# An Antibody Fv on a Helical Repeat Protein: Side Chains at the Interface

The target is the pentacotripeptide-repeat region of a PRORP domain-containing protein from *Oryza*, the rice genus; the sequence shown may be a single domain of it. Repeats of this family fold as pairs of helices and are best known from proteins that bind RNA. The binder is an antibody Fv, made of a VH and a VL domain. Every structure and every binding effect described here was computed from predicted models; none was measured.

Target: MVQRLVSALPLIAGYAKIGCSGKALEAFHSMLDDRIKPDEFTMAGVLSACAQLGSLEQARKVHSFIIQHRIRKNHFVLNGLVDMFAKCDDLAFARKIFDNMQWRNTECWNLMISALSTHG

Starting design: VH: QVQLVQSGAEVKKPGSSVKVSCKASGGNFGLLTISWVRQAPGQGLEWMGRIRPLLDRANYAQKFQGRVTITADESTSTAYMELSSLRSEDTAVYYCASPDIELSDNDFILAIWGQGTMVTVSS VL: DIQMTQSPSSLSASVGDRVTITCRASQGINKYLAWYQQKPGKAPKLLIYDASTLQTGVPSRFSGSGSGTDFTFTISSLQPEDIATYYCQQAYSALLTFGGGTKVEIK

Computed backbone of the complex, before any changes:
């Protein structure tokens, strides 16, 4: 993976995995302060943290950040966006992202099915 | 084409606080980084701190830690700098400034500047 | 904090002269240095970033060079409109610092 990156990247993913979304965002802030350019792996971790926070306003900002900084939207980033918007109660936008994906793995289908099952 | 427009001049007494506003237009405020820089009469430029509205996170120069608070209001696209416990040495022009993502990825390059706000502290 | 030592603090030169201003950082800052021009009563204006890259619309008589700790700003042929104070700023650390400034005047 990207084990050669500065210490902030492993912390973002690690904090997001254990539900420490605030600490994940703090690590992201430190990464930016060190002038390290975020990549798709950075943003996948940030998206996971934002999904846990459930703030639609934050979700929109992170999505706009990915666009403005031209971050590569691989399947991890796209799945992260679907999950984040679904958990932030914008199912319509989560569905829009899902429908526009060129390829969908099992995880992506599971995220959308789960979001639709809980209503919305 | 981000533009930064600041609030008007202020006259304050020692010991009081001042809150200067910086309204952004022509860009995505949530993604801007807004720095505050001051300049006392006849003196040089002094960076005070910055905020990233994306993360609602501010950094402060050590000199101002504890006296300055920088905040952002997304609904009005406005950043604020509040300086407390004012002294005569705080008489200065206060600028807000922002990087330009079209120019560089480096958030520490100040490409866009507000017009400045004169704050006068006198008894 | 990274201290930025700028010299000279002021200078006078004739129109057409070559003007050189230096800026020294207290530690290595790679190429992360900016130069600003400030005219009286106005906000600073970015001229150069990343030590040597000219901002769009900046006349080619302005140039910058250097890396690490030692940086130079040059006006190849001073013009009357170049009367201003010039500042360097390190863009390396999250705690930004400026040089003390150089006031440029016409003889």
């Amino acid at each position: 993976m990207v084990q050669r990156l500065v210490s902030a990247l492993p912390l973002i993913a690690g904090y997001a995995k254990i539900g420490c979304s605030g600490k994940a965002l703090e690590a992201f802030h430190s990464m930016l302060d060190d002038r390290i350019k975020p990549d798709e792996f950075t943003m996948a971790g940030v998206l996971s943290a934002c999904a846990q926070l459930g703030s639609l306003e934050q979700a929109r900002k992170v999505h706009s950040f990915i666009i403005q900084h031209r971050i590569r939207k691989n399947h991890f980033v796209l799945n992260g966006l679907v999950d984040m918007f679904a958990k932030c109660d914008d199912l319509a936008f989560a569905r829009k992202i899902f429908d526009n994906m060129q390829w969908r793995n099992t995880e992506c289908w599971n995220l959308m099915i789960s979001a639709l099952s809980t209503h919305g | 084409q981000v533009q930064l427009v600041q609030s008007g001049a202020e006259v304050k007494k020692p010991g009081s606080s001042v809150k200067v506003s910086c309204k952004a237009s022509g860009g995505n405020f949530g993604l801007l980084t807004i720095s505050w820089v001051r300049q006392a009469p006849g003196q040089g430029l002094e960076w005070m701190g910055r905020i990233r509205p994306l993360l609602d996170r501010a950094n402060y120069a050590q000199k101002f830690q504890g006296r300055v608070t920088i905040t952002a209001d997304e609904s009005t696209s406005t950043a604020y700098m509040e300086l407390s416990s004012l002294r005569s040495e705080d008489t200065a022009v206060y600028y807000c400034a922002s990087p330009d993502i079209e120019l560089s990825d480096n958030d520490f390059i100040l490409a866009i500047w507000g017009q400045g706000t004169m704050v006068t502290v006198s008894s | 904090d990274i201290q930025m030592t700028q010299s000279p603090s002021s200078l006078s030169a004739s129109v057409g002269d070559r003007v050189t201003i230096t800026c020294r950082a207290s530690q290595g800052i790679n190429k992360y240095l900016a130069w600003y021009q400030q005219k009286p009563g106005k906000a600073p204006k970015l001229l150069i970033y990343d030590a040597s890259t000219l901002q769009t619309g900046v006349p080619s008589r302005f140039s910058g060079s250097g890396s690490g700790t030692d940086f130079t700003f040059t006006i190849s042929s001073l013009q009357p409109e170049d009367i201003a104070t010039y500042y360097c700023q390190q863009a390396y650390s999250a705690l930004l610092t400026f040089g003390g400034g150089t006031k440029v005047e016409i003889k």

Residues are numbered sequentially along each chain as shown.

## The site

The epitope lay mainly on two helical stretches of the target. One offered Glu26, Phe28, His29, Leu32 and Asp33; the other offered Glu57, Gln58, Lys61, Val62, Ser64, Phe65 and Gln68. Arg35, in a loop, bordered the first. The surface thus mixed greasy patches with charges of both signs. In the starting model, VH covered most of it, with CDR-H2 at the center, while VL sat near Asp33 and Arg35.

## CDR-H1 beside Lys61

The first variant carried the VH replacement G30S. Gly30, in CDR-H1, had made only marginal contact with the target's Lys61. Compared with the starting design, G30S was computed to be positive for binding, and it became the incumbent. In the model, Ser30 rested against Lys61. The likely reason is that serine supplied a small polar side chain where glycine had none.

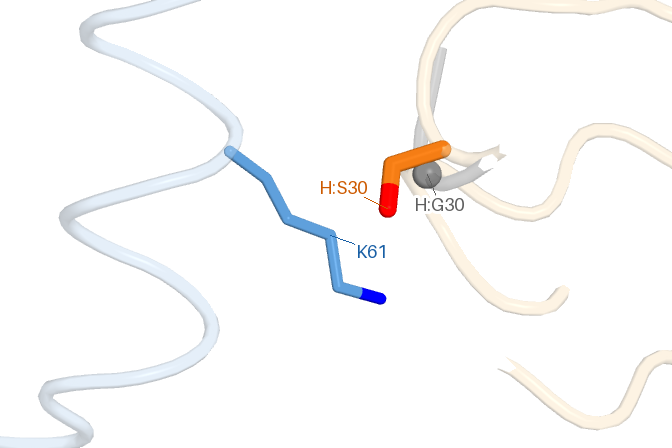
VH G30S beside target Lys61, with the old side chain in gray, the new one in orange and the target residue in blue. Only one of the repeated predictions is pictured each time, with dashes for its possible hydrogen bonds; the description keeps to bonds found in a majority of the models.

The next variant joined two VH replacements, S30R and L31F. Ser30 touched Lys61, and Leu31 lay against the target's Ser64, Phe65 and Gln68. The pair was predicted to destabilize the complex strongly, so the incumbent stood. The model gave no dependable placement for either new side chain. Arg30 would have brought a positive charge toward Lys61, a plausible source of repulsion, but the two replacements were not tested apart.

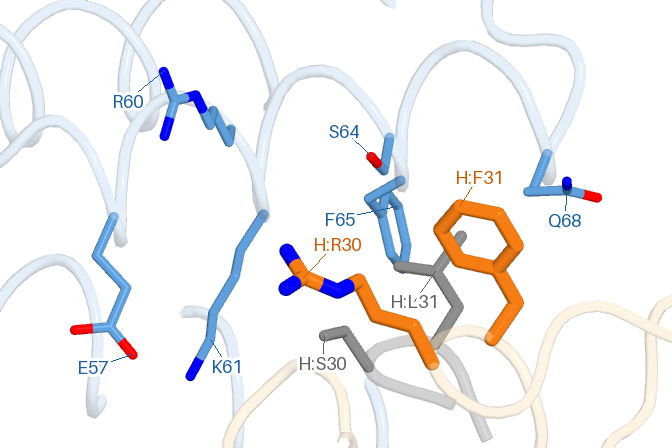
VH S30R and L31F near target Glu57, Arg60, Lys61, Ser64, Phe65 and Gln68.

## The edges: CDR-H3 and CDR-L3

D105A changed CDR-H3 of VH. Asp105 had formed a salt bridge with the target's Lys37. The prediction made this replacement a severe downgrade to binding, and Asp105 was retained. No reliable contacts could be read for Ala105. Alanine has no charge to offer Lys37, so loss of the salt bridge probably contributed.

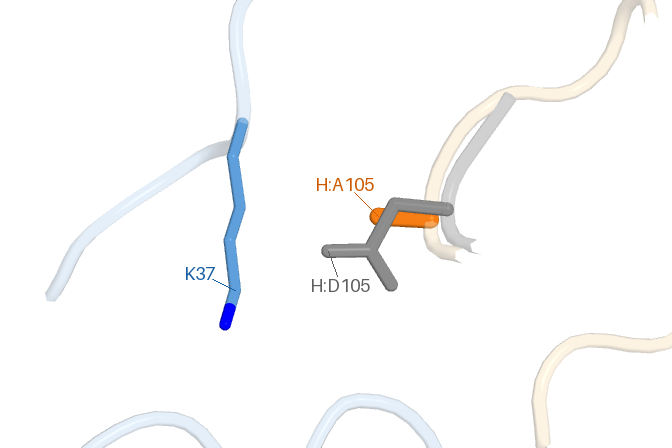
VH D105A near target Lys37.

On the VL side, A94G altered CDR-L3, where Ala94 touched the target's Asp33. This variant was one to drop: it was expected to bind the target far worse than the incumbent. The new interface was not modelled with confidence. Glycine removes the small side chain that met Asp33, yet that modest contact hardly seems enough to explain so large a predicted loss.

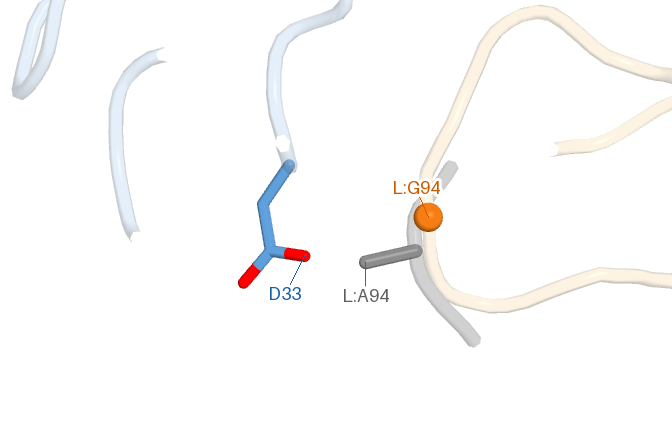
VL A94G near target Asp33.

## The arginines of CDR-H2

R52H addressed the middle of CDR-H2. Arg52 of VH had hydrogen-bonded to the target's His29, packed against His29 and Leu32, and formed a salt bridge with Asp33. With histidine there, the binder was predicted to hold the target much more loosely, and the arginine stayed. The model did not place His52 convincingly. Histidine is shorter and mostly uncharged at neutral pH, so it was probably a poor partner for Asp33.

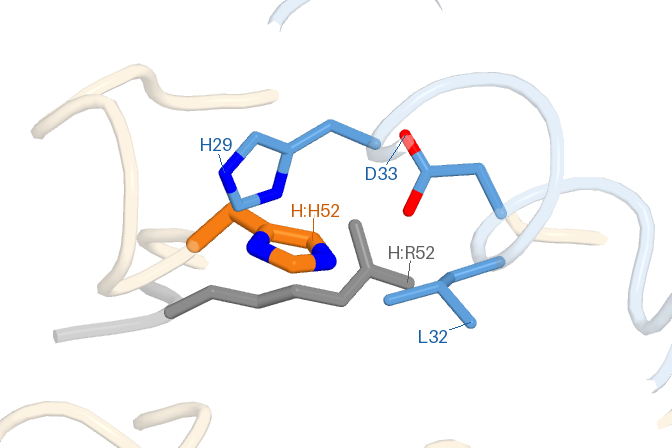
VH R52H near target His29, Leu32 and Asp33.

R57Q tested the other end of the loop, where VH Arg57 paired with the target's Glu26 and packed on His29. Against the target, the variant was predicted to perform far worse than the incumbent, which remained in place. Its contacts, too, were left unresolved. Glutamine is polar but neutral, and so cannot replace the salt bridge to Glu26; that is the likeliest cause.

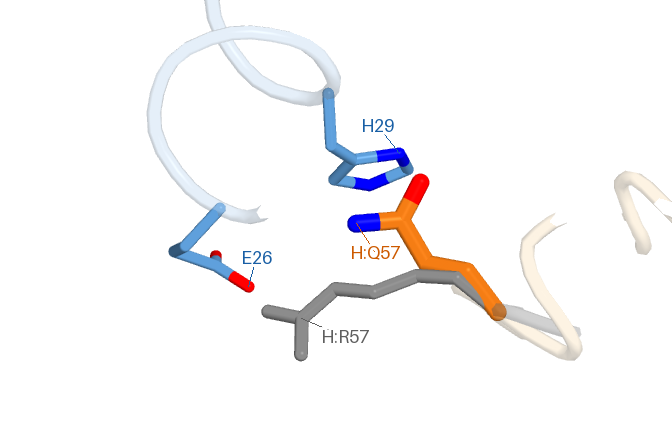
VH R57Q, laid onto the earlier design's pose, near target Glu26 and His29.

R52K returned to position 52, this time keeping the positive charge. The residue replaced was the same Arg52, with its links to His29, Leu32 and Asp33. Compared with the incumbent, R52K was computed to be strongly negative for binding and was not carried forward. Lys52 had no trustworthy placement. Taken with R52H, the result suggests that charge alone was not enough, and that arginine's larger, multiply hydrogen-bonding head group mattered.

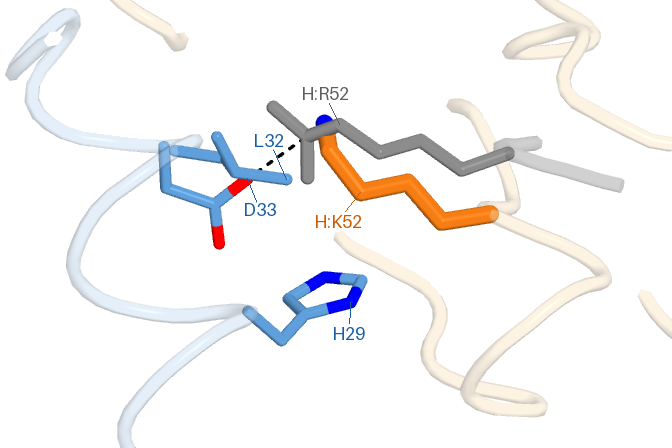
VH R52K near target His29, Leu32 and Asp33.

## Aromatic residues near Arg35, and Leu54

A paired variant combined F108Y in CDR-H3 of VH with Y92Q in CDR-L3 of VL. Phe108 packed against the target's Asp33 and Arg35; Tyr92 packed on Arg35 and also hydrogen-bonded to it through its own backbone. The predicted outcome was a greatly destabilized complex, and both original residues were kept. Neither new side chain was positioned with confidence. Y92Q removed an aromatic ring that had lain on Arg35, which may have hurt, but the share owed to each replacement is unknown.

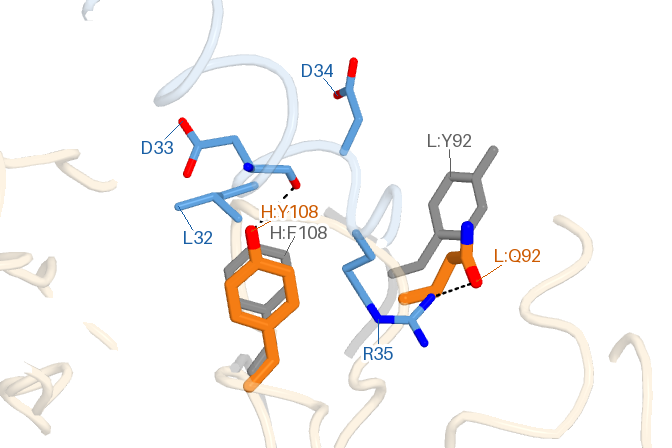
VH F108Y and VL Y92Q near target Leu32, Asp33, Asp34 and Arg35.

L54Y changed the VH residue at the tip of CDR-H2. Leu54 packed on the target's Lys61, Val62 and Phe65, and its backbone hydrogen-bonded to Gln58. By prediction, L54Y was a heavy downgrade to binding, so Leu54 remained. No firm contacts emerged for Tyr54. Tyrosine is bulkier and carries a polar hydroxyl, which probably suited this largely greasy patch less well.

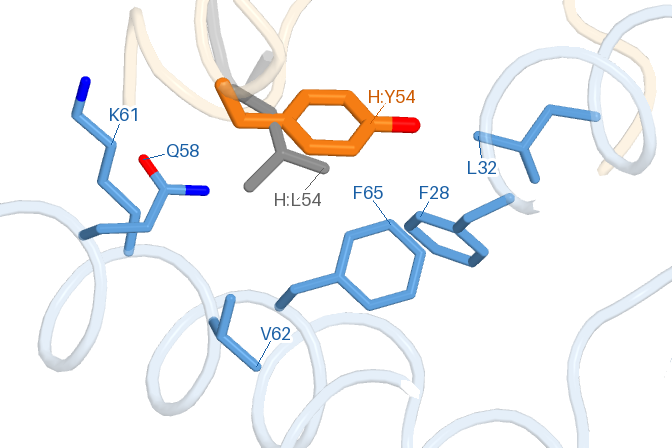
VH L54Y near target Phe28, Leu32, Gln58, Lys61, Val62 and Phe65.

L54F came next, together with F108R, both in VH. The residues replaced were again Leu54, on Lys61, Val62 and Phe65, and Phe108, on Asp33 and Arg35. This was another variant to drop, expected to bind the target far worse than the incumbent. The model supported no definite contacts at either position. Arg108 would have put a positive charge near Arg35, though also near Asp33, and the double change does not show which replacement did the harm.

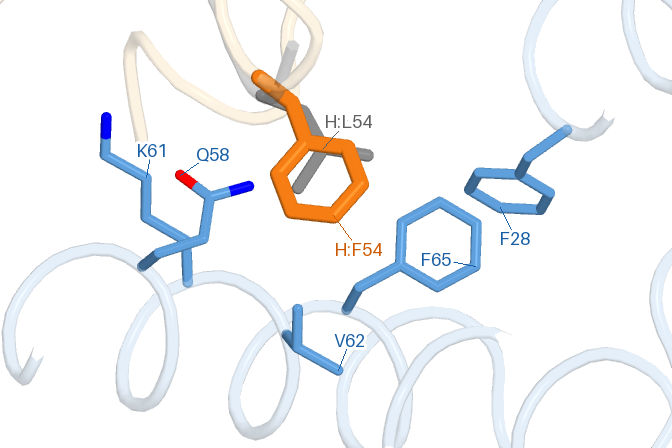
VH L54F near target Phe28, Gln58, Lys61, Val62 and Phe65.

## CDR-H3 and CDR-L3 together

One variant paired I101R in CDR-H3 of VH with A91P in CDR-L3 of VL. Ile101 had packed on the target's Gln68 and His69, while Ala91 only grazed Arg35. The combination was predicted to bind the target more tightly, and both replacements entered the incumbent. Arg101 kept contact with His69 but not Gln68, and Pro91 still only skimmed Arg35. Elsewhere, the backbone of VH Leu54 gained a hydrogen bond to Lys61 and VH Glu74 came to rest against Glu57, while VH Asn106 lost its contact with Arg35. These mixed changes do not clearly explain the gain, nor do they apportion it.

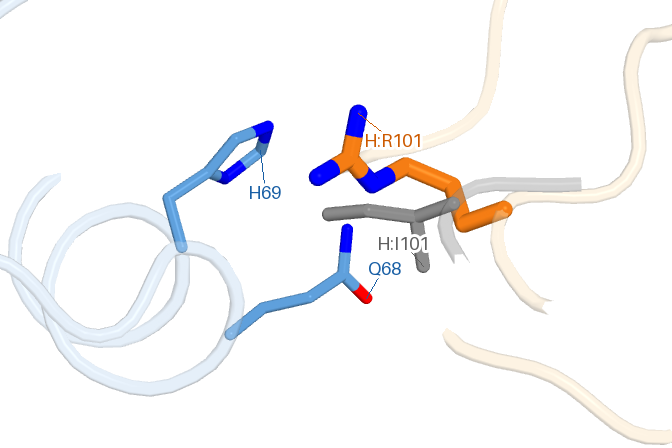
VH I101R near target Gln68 and His69.

L96Y then replaced another CDR-L3 residue of VL, Leu96, which had no steady contact with the target. The variant was predicted to perform better than the incumbent and took its place. Tyr96 made no steady contact either. The backbone of VL Pro91 gained a hydrogen bond to Arg35, while VH Asn59 lost one to Asp33. Any benefit was therefore probably indirect, and the contacts do not settle its origin.

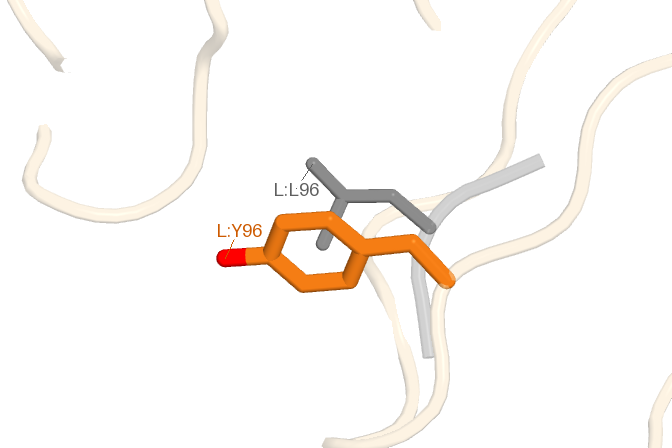
VL L96Y, with no target residue close enough to be drawn.

## Leu54 and the light-chain edge

L54I offered a side chain of the same size and greasiness. In the incumbent, Leu54 packed on Lys61, Val62 and Phe65, and its backbone now hydrogen-bonded to both Gln58 and Lys61. L54I was computed to be strongly negative for binding, and the leucine was kept. Ile54 preserved all three packing contacts but neither backbone hydrogen bond; VL Tyr92 also lost its backbone bond to Arg35. Isoleucine differs from leucine only in where it branches, so side-chain shape, more than greasiness, was probably at issue.

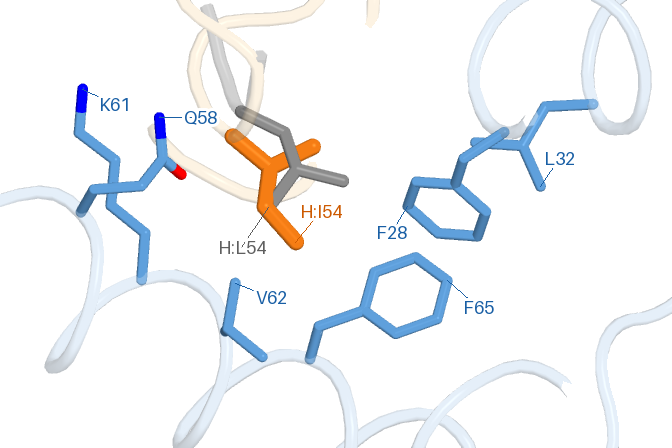
VH L54I near target Phe28, Leu32, Gln58, Lys61, Val62 and Phe65.

Y32R changed CDR-L1 of VL, where Tyr32 packed on the target's Arg35. The complex was predicted to be destabilized, by a plain margin rather than a large one, and Tyr32 stayed. Arg32 still packed on Arg35, but with like charges close together, and the backbone hydrogen bond from VL Tyr92 to Arg35 disappeared. Repulsion between the two arginines is the probable reason.

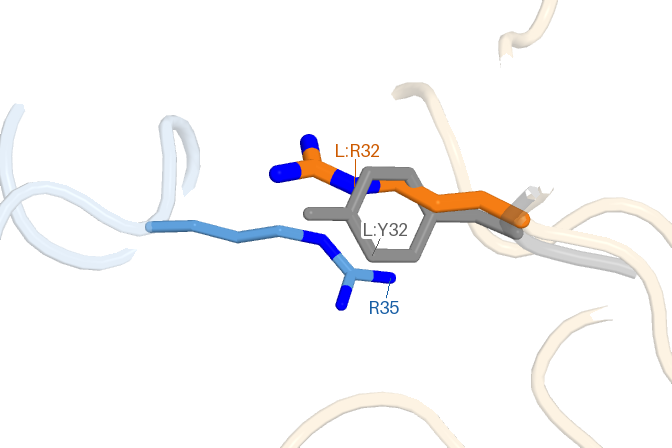
VL Y32R near target Arg35.

L54F was then examined by itself in the incumbent, where Leu54 still had its three packing contacts and two backbone hydrogen bonds. It was predicted to be a large downgrade to binding, and the incumbent was left unaltered. Phe54 touched Phe28, Lys61 and Phe65 but not Val62, and its backbone kept the bond to Gln58 while losing that to Lys61. VH Arg52 gained a hydrogen bond to the backbone of His29, but VH Pro53 lost its backbone bond to Lys61, and Glu74 its packing on Glu57. The larger ring probably fitted the patch less well.

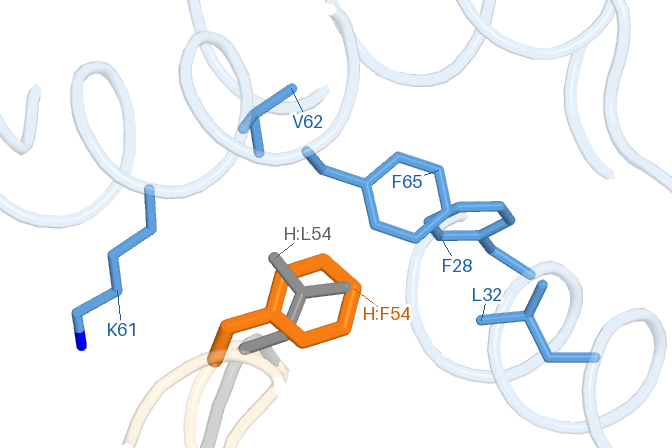
VH L54F near target Phe28, Leu32, Lys61, Val62 and Phe65.

## The final complex

The best design overall was the one carrying G30S and I101R in VH with A91P and L96Y in VL. It was predicted to bind far better than the starting design, and its interface was modelled with confidence.

Final design: VH: QVQLVQSGAEVKKPGSSVKVSCKASGGNFSLLTISWVRQAPGQGLEWMGRIRPLLDRANYAQKFQGRVTITADESTSTAYMELSSLRSEDTAVYYCASPDRELSDNDFILAIWGQGTMVTVSS VL: DIQMTQSPSSLSASVGDRVTITCRASQGINKYLAWYQQKPGKAPKLLIYDASTLQTGVPSRFSGSGSGTDFTFTISSLQPEDIATYYCQQPYSALYTFGGGTKVEIK

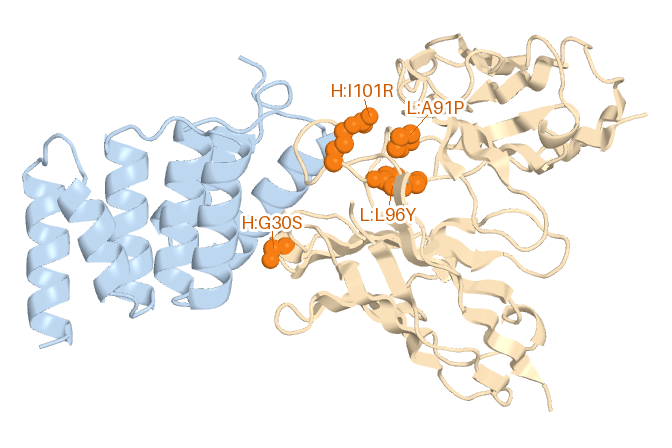
The whole final complex, target in pale blue and binder in pale orange, with the side chains that differ from the start shown as orange spheres.

## What this target wants from a binder

The predictions favor a binder whose CDR-H2 carries the center of the interface. Position 52 of VH called for arginine, to reach His29, Leu32 and Asp33 together; neither lysine nor histidine sufficed. Position 57 also favored arginine over neutral glutamine, opposite Glu26. Between them, position 54 favored leucine: tyrosine, isoleucine and phenylalanine were all predicted to be much worse, so greasiness alone was a poor guide.

Beside Lys61, a small serine at VH position 30 was favored over glycine. Arginine there looks risky, although it was tested only alongside L31F. In CDR-H3, aspartate was favored over alanine at position 105, even though its contact with Lys37 was no longer prominent in the final model. Phe108 is best kept, with the caution that its replacements were never tested alone.

Around Arg35, the predictions favored an uncharged aromatic residue at VL position 32 and disfavored a second arginine. Tyr92 of VL is also a sensible residue to keep, though its only replacement came paired with another. Ala94, small as it is, was favored over glycine. The gains from I101R with A91P, and from L96Y, are worth retaining, but their contacts offer no general rule. Above all, the models advise against giving up the salt bridges to Glu26 and Asp33, crowding the patch around Val62 and Phe65, or placing positive charge against Arg35.